The starting design is an antibody Fv modelled against a YabP/YqfC family sporulation protein from Bacillota.

Target: MQNEIRQSILTLENQSRLALTGVERVDSFSDREIRLTVGGKKARIEGSKLKVLSFSEGSGNFTASGNVDSIRFSQTVKGASHLFK

Starting design: VH: QVQLVQSGGEVKKPGASVKVSCKASGYDSDALEISWVRQAPGQGLEWMGWILRYDGTTKYAQKVQGRVSMTIDTHTSTANMELRSLRSDDTAVYYCAKNLLVQGEGGGAEPRYVWGQGTTVTVSS VL: DVVMTQSPLSLPVTLGQPASISCRSSQSLVNSYGNTYLSWFQQRPGQSPRRLIYKVSNRLSGVPDRFSGSGSGTDFTLKISRVEAEDVGVYYCMQLTYFPRTFGGGTKVEIK

This is the structural model for those sequences.
Amino acid sequence: MQNEIRQSILTLENQSRLALTGVERVDSFSDREIRLTVGGKKARIEGSKLKVLSFSEGSGNFTASGNVDSIRFSQTVKGASHLFK
Amino acid sequence: QVQLVQSGGEVKKPGASVKVSCKASGYDSDALEISWVRQAPGQGLEWMGWILRYDGTTKYAQKVQGRVSMTIDTHTSTANMELRSLRSDDTAVYYCAKNLLVQGEGGGAEPRYVWGQGTTVTVSS
Amino acid sequence: DVVMTQSPLSLPVTLGQPASISCRSSQSLVNSYGNTYLSWFQQRPGQSPRRLIYKVSNRLSGVPDRFSGSGSGTDFTLKISRVEAEDVGVYYCMQLTYFPRTFGGGTKVEIK
């Protein structure tokens, strides 16, 4: 059963507060860049004064603050395997 | 390196309240949530609830819902847990635990728990 | 609440020999995004707990490589490949997938 990718919701408030659901893993973080794994994809947040405010294991709710310059999503090389089960 | 220092042990009568404090020594801006966990004498660990540092949002385990309040004073880097209407089965060591992300060697950020030393609360008639 | 059942409750082990601790949950710990939030903690005598493993098998920095976690769904295992004297203590599994977070009952590792 299942096999559908769960919806991930991005909220960006005043380009200074970011919330993202469905985060599987925080891959790395710094005041200039945050990298996440979300729904089998990679997300790259670039900016300045970036700070992770929360990350809830279990729910995958993630929040960060700072000056957000860009948010970019890309396909992971490993994301396809769960689709064949 | 962040350390958590908890308030001293307390002896209380049934029906009273207790407030356990938990102060971070060091850089507190890396805290994501503060959890409270208790351990009755000779027993295992019991998770009581958490509070998010950035906005004060709380969630409490059903067993203590209605009797517990958790707060954070970000100015003093102090988390507080108050348990009201104490009963003898509330006798336990109470721990605060700070959840934070630390860059892991060779891999992604890892979620660490930093624990306070524990506060013994004894409820006796 | 998700019930976490550990076995054995007590595990006497000879120094240098392997130890294996089982943890079983009352329901699958895989969340709606396919992730499993099962963690292992160590509590040495007289000390606060310490996190060893997160997300089933990820060892935290500073945790010796003799500790490894495995499992899926409802069945999980912590292994110590060669037990050392400093490994004495109580080990707890903890699930973080569902609210409230719940611990297993603990497994006391002691040297025979």

Binder residues carry VH or VL, all others belong to the target, and numbering runs sequentially along each chain. VH Leu101 and VH Ala109, in CDR-H3, rest on Val26 and Phe29, while VH Leu32 and VH Tyr54 cover the strand from Val52 to Ser54. CDR-L1 reaches Arg6, Gly22 and Glu24, and VL Arg51 forms a salt bridge with Glu57. Structures and outcomes alike are computed, with no experiment behind them.

## Trial 1

Problem: How does VH Ala109→His/VL Ser32→Trp/VL Asn35→His affect predicted binding?

Solution: It greatly impairs it. VH His109 keeps alanine's backbone hydrogen bonds, VL Trp32 reaches Glu4 as well as Arg6, and VL His35 adds a hydrogen bond to Glu24. These added contacts do not explain the decline.

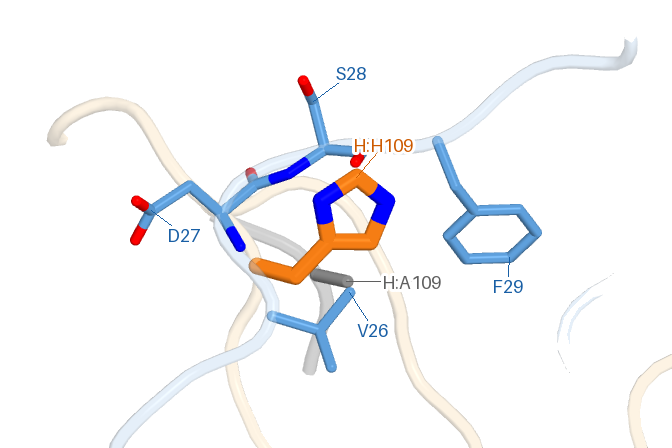
VH Ala109→His near Val26, Asp27 and Phe29, with the old side chain gray, the new orange and target residues blue. Here and below, any dashes link polar atoms that lie close in one sampled model; the text goes by what most predictions agree on, which may be fewer bonds.

## Trial 2

Problem: Is the VH Pro111→Lys variant predicted to bind more strongly?

Solution: No, it appears comparable. Lysine lies against Glu57, as proline does, and adds a hydrogen bond to the Phe55 backbone. VL Leu96 loses Glu57, perhaps offsetting that.

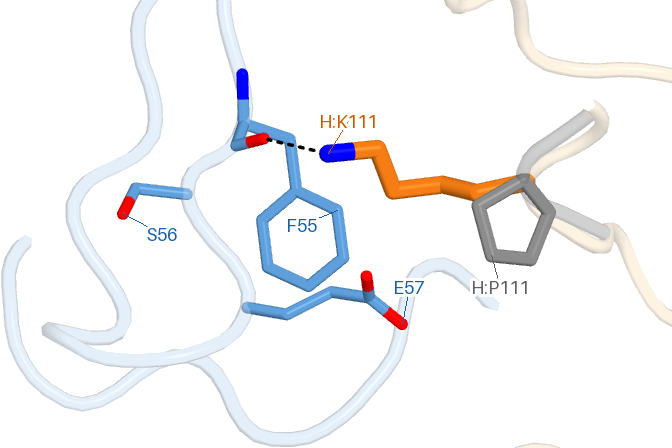
VH Pro111→Lys with Phe55, Ser56 and Glu57.

## Trial 3

Problem: Does VH Leu52→Ile do anything to predicted binding?

Solution: Not really, it's neutral. Leucine at this CDR-H2 position makes no lasting contact, and isoleucine only grazes Ser54.

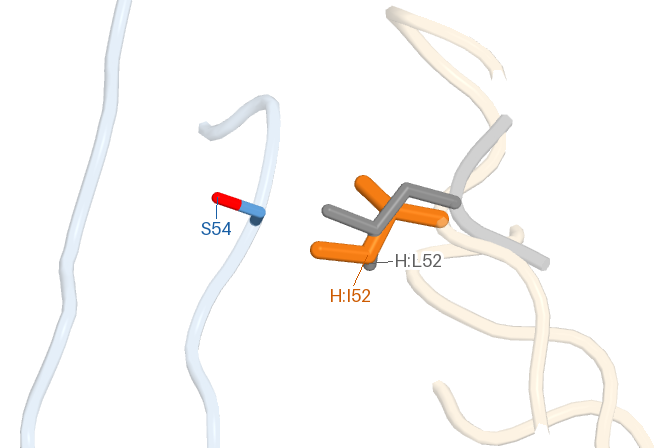
VH Leu52→Ile with Ser54.

## Trial 4

Problem: Does VH Leu101→Gln outperform the starting design in modelled binding?

Solution: No, it underperforms. Glutamine keeps Val26 but loses Phe29, and the pose shifts, with VH Leu32 and VH Tyr54 leaving Ser54. A polar amide probably suits this hydrophobic patch poorly.

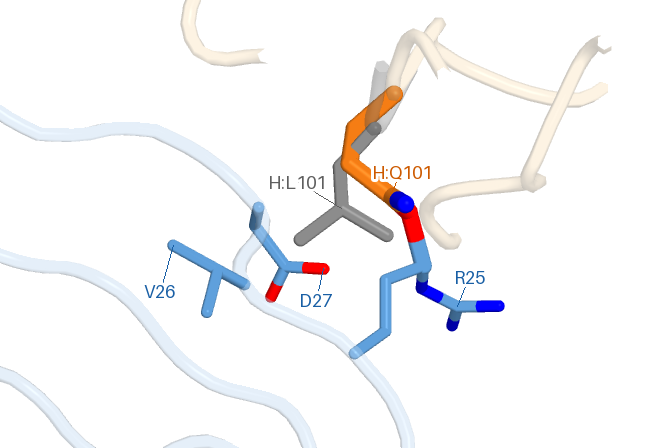
VH Leu101→Gln near Arg25, Val26 and Asp27, with the old binder laid onto the new pose.

## Trial 5

Problem: Will VH Tyr54→Lys/VH Leu101→Pro/VH Gly107→Met let the binder engage more strongly?

Solution: No, less strongly, by prediction. VH Lys54 gives up packing on Leu53 and Ser54 and brings a like charge near Lys51. VH Pro101 still meets Val26 and Phe29, but VH Ala109 loses its packing on both as the pose shifts. VH Met107 finds no steady partner. No substitution can be blamed alone.

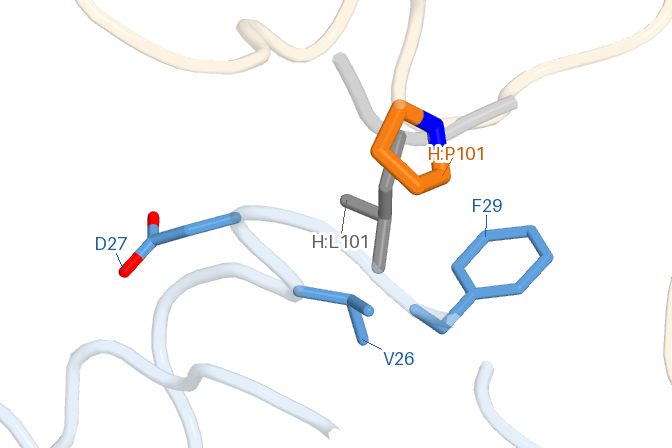
VH Leu101→Pro near Val26, Asp27 and Phe29, with the old binder laid onto the new pose.

## Trial 6

Problem: What is the predicted binding outcome of VL Tyr33→Asp?

Solution: Greatly impaired binding. Tyrosine lies against Arg6 and Gly22, whereas the variant cannot be placed reliably. One possibility is that a carboxylate is unwelcome near Glu24.

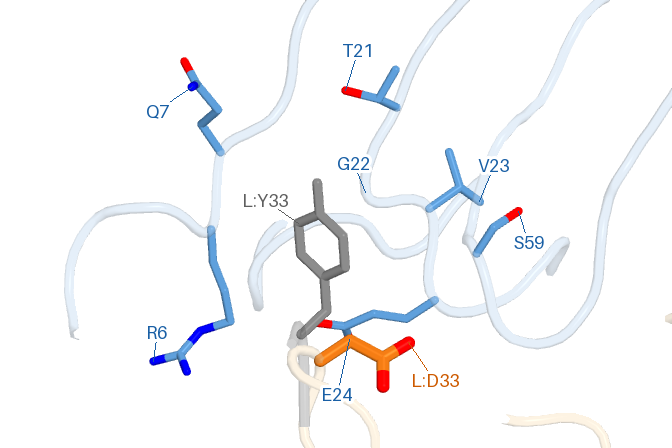
VL Tyr33→Asp with Arg6, Gly22 and Glu24.

## Trial 7

Problem: Is VH Leu52→Ile/VL Tyr33→Gln/VL Asn35→Gly predicted to bind more strongly?

Solution: Yes, it appears to, and it becomes the best design so far. VL Gln33 keeps Gly22 and trades packing on Arg6 for a hydrogen bond to the Gln7 backbone. VL Gly35 largely withdraws from Glu24, possibly relieving crowding, and VH Ile52 brushes Ser54. All three carry forward, with no individual credit established.

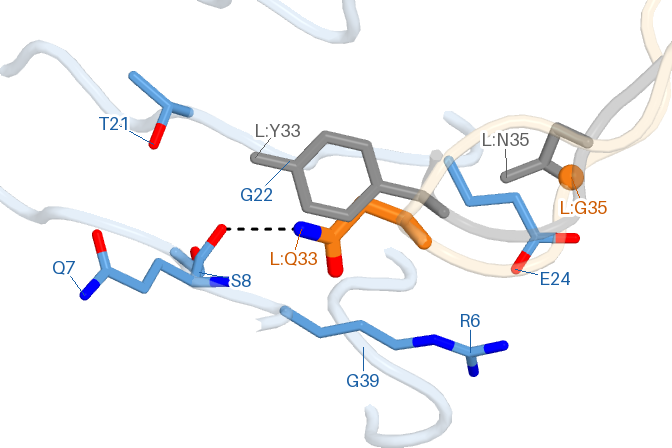
VL Tyr33→Gln/VL Asn35→Gly with Arg6, Gln7, Gly22 and Glu24.

## Trial 8

Problem: Does VH Pro111→Lys/VL Gln33→Tyr/VL Gly35→Asn change predicted binding at all?

Solution: Yes, it weakens it. VH Lys111 bonds to the Phe55 backbone, and both restored VL side chains press on Glu24. They may displace VL Lys55, whose salt bridge to Glu24 disappears. VH Ala109 also loses its backbone bond with Asp27.

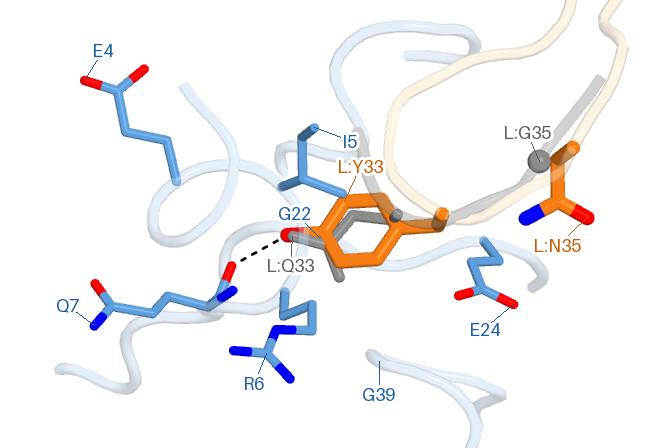
VL Gln33→Tyr/VL Gly35→Asn with Arg6, Gln7, Gly22 and Glu24.

## Trial 9

Problem: Does VH Gly104→Leu outperform the best design so far in computed binding?

Solution: Yes, it does, and it is kept. Neither residue contacts the target steadily, but VH Leu101 gains Phe55 and VH Gln103 gains Ser28. Replacing a flexible glycine may help settle CDR-H3 against the target.

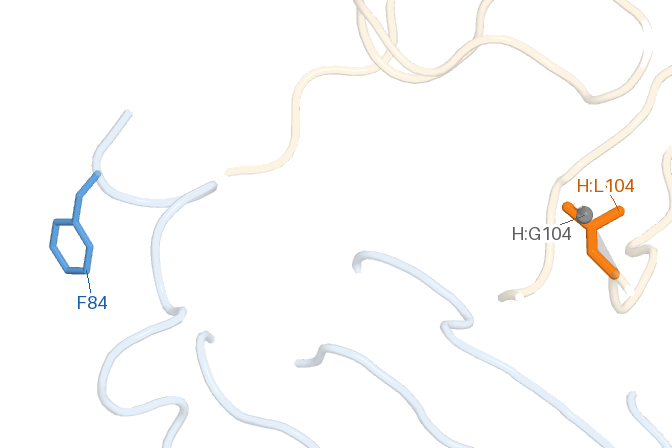
VH Gly104→Leu with Phe84.

## Trial 10

Problem: Will VH Leu101→Ser/VL Gly34→Glu/VL Tyr37→Leu let the binder engage more strongly?

Solution: No, far weaker binding is predicted, with no dependable pose. Plausible causes include shrinking the leucine that covers Val26, Phe29 and Phe55, adding an acid near Glu24, and removing the tyrosine that bonds to the Glu24 backbone. This trial cannot separate them.

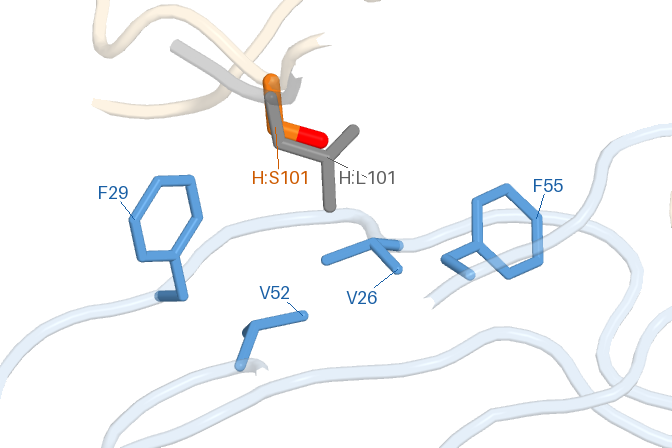
VH Leu101→Ser near Val26, Phe29, Val52 and Phe55, with the variant laid onto the earlier design's pose.

## Trial 11

Problem: How would you characterise the binding outcome of VH Asp28→Thr/VH Ser29→Phe/VL Gln33→Tyr?

Solution: Predicted binding is essentially unchanged, and nothing is kept. Neither new VH residue holds a contact, and a faint touch on Lys51 goes. VL Tyr33 replaces hydrogen bonds to Arg6 and Gln7 with packing on Arg6.

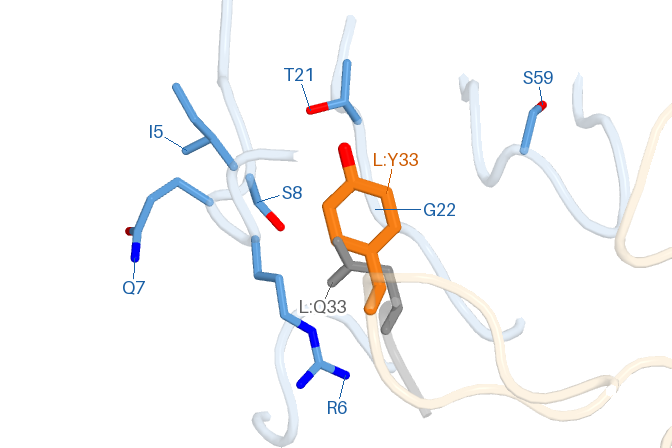
VL Gln33→Tyr with Arg6, Gln7 and Gly22.

## Trial 12

Problem: Is VH Leu32→Ala/VH Tyr54→Gln/VL Gly35→Asn predicted to bind more strongly?

Solution: No, it appears to bind much more weakly. VH Ala32 gains a backbone bond with Leu53, but the VH substitutions surrender packing on Val52, Leu53 and Thr63. VL Asn35 returns to Glu24, and VL Lys55 again loses its salt bridge. Either loss could matter.

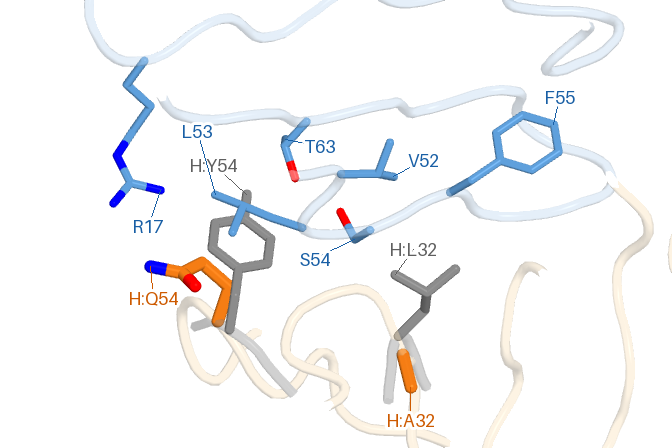
VH Leu32→Ala/VH Tyr54→Gln with Arg17, Val52, Leu53 and Thr63.

## Trial 13

Problem: Does VL Ser32→Leu/VL Tyr54→Thr/VL Leu96→Ile do anything to modelled binding?

Solution: Yes, it weakens it sharply. VL Leu32 engages Arg6 more closely, VL Thr54 loses a glancing touch on Glu57, and VL Ile96 stays against Glu57. Elsewhere, VH Glu33 loses its hydrogen bond to Ser56 and VH Leu101 leaves Phe55, so the damage may be indirect.

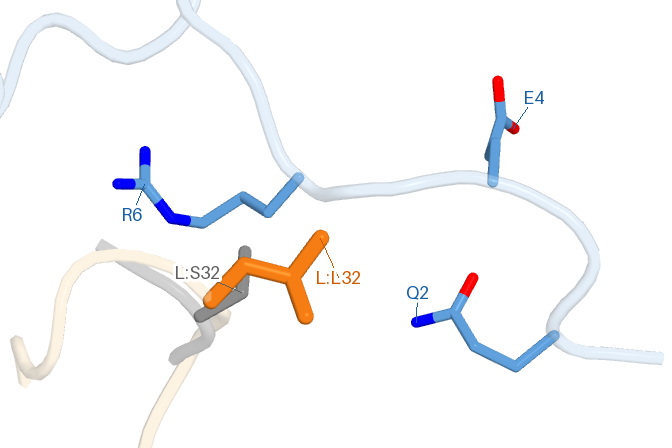
VL Ser32→Leu with Gln2, Glu4 and Arg6.

## Trial 14

Problem: Does VL Gln33→Tyr alone outperform the best design so far in predicted binding?

Solution: No, they perform alike, and glutamine stays. Both contact Gly22, and tyrosine's packing on Arg6 seems to make up for glutamine's hydrogen bonds. With VH Leu52→Ile also neutral alone, this points toward VL Gly35 in trial 7, though only by inference.

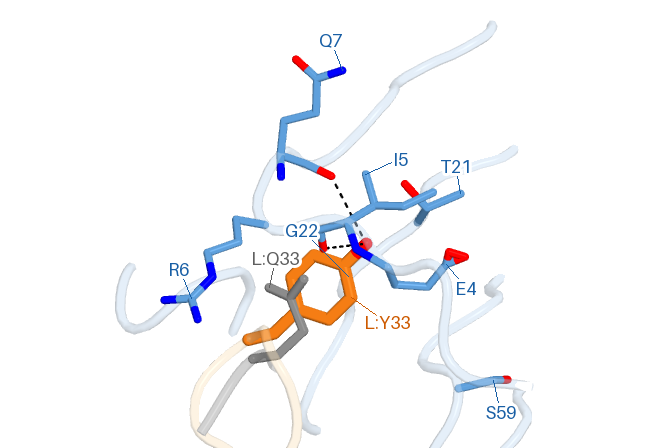
VL Gln33→Tyr with Arg6, Gln7, Thr21 and Gly22.

## Trial 15

Problem: Will VH Pro111→Lys let the best design so far engage more strongly?

Solution: No, it is expected to engage less strongly. Lysine again bonds to the Phe55 backbone, but VH Leu101 trades Phe55 for Val52, VH Glu33 loses Ser56, and VL Lys55 stops packing against Glu24. A substitution that is neutral in trial 2 may now disturb contacts acquired since.

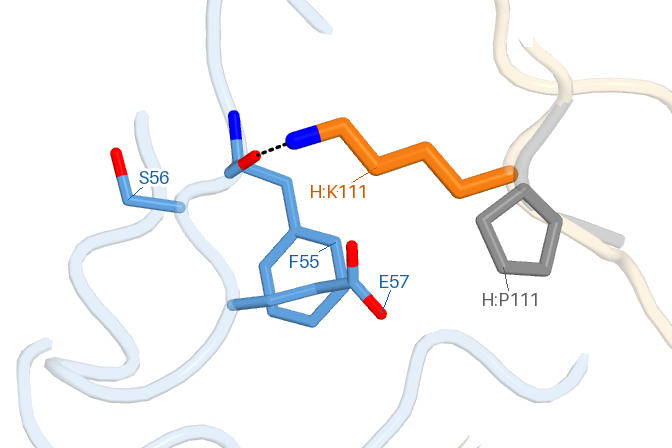
VH Pro111→Lys with Phe55, Ser56 and Glu57.

## What the predictions favor

The best design overall comes from trial 9 and carries VH Leu52→Ile/VH Gly104→Leu/VL Tyr33→Gln/VL Asn35→Gly. It is predicted to bind better than the start, with moderate confidence in its interface.

Final design: VH: QVQLVQSGGEVKKPGASVKVSCKASGYDSDALEISWVRQAPGQGLEWMGWIIRYDGTTKYAQKVQGRVSMTIDTHTSTANMELRSLRSDDTAVYYCAKNLLVQLEGGGAEPRYVWGQGTTVTVSS VL: DVVMTQSPLSLPVTLGQPASISCRSSQSLVNSQGGTYLSWFQQRPGQSPRRLIYKVSNRLSGVPDRFSGSGSGTDFTLKISRVEAEDVGVYYCMQLTYFPRTFGGGTKVEIK

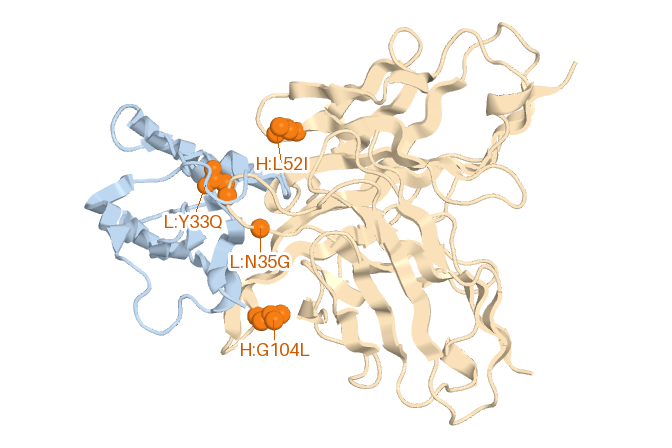
The final complex, with the target pale blue, the binder pale orange and side chains that differ from the start as orange spheres.

The predictions favor hydrophobic cover on the target's strands: VH Leu101 on Val26, Phe29 and Phe55, flanked by VH Gln103 and a small VH Ala109, with VH Leu32 and VH Tyr54 around Leu53. Leucine at VH 104 seems to help indirectly.

At the acidic residues, they favor positive partners, VL Arg51 for Glu57 and VL Lys55 for Glu24, with VL Tyr37 touching both acids and glycine at VL 35 apparently leaving room. VL 33 accepts glutamine or tyrosine.

They disfavor aspartate at VL 33, glutamine at VH 101 and, in the improved design, lysine in place of VH Pro111. Bulk at VL 32 and lost packing at VH 32 and VH 54 also look worth avoiding, though that evidence comes only from combined substitutions.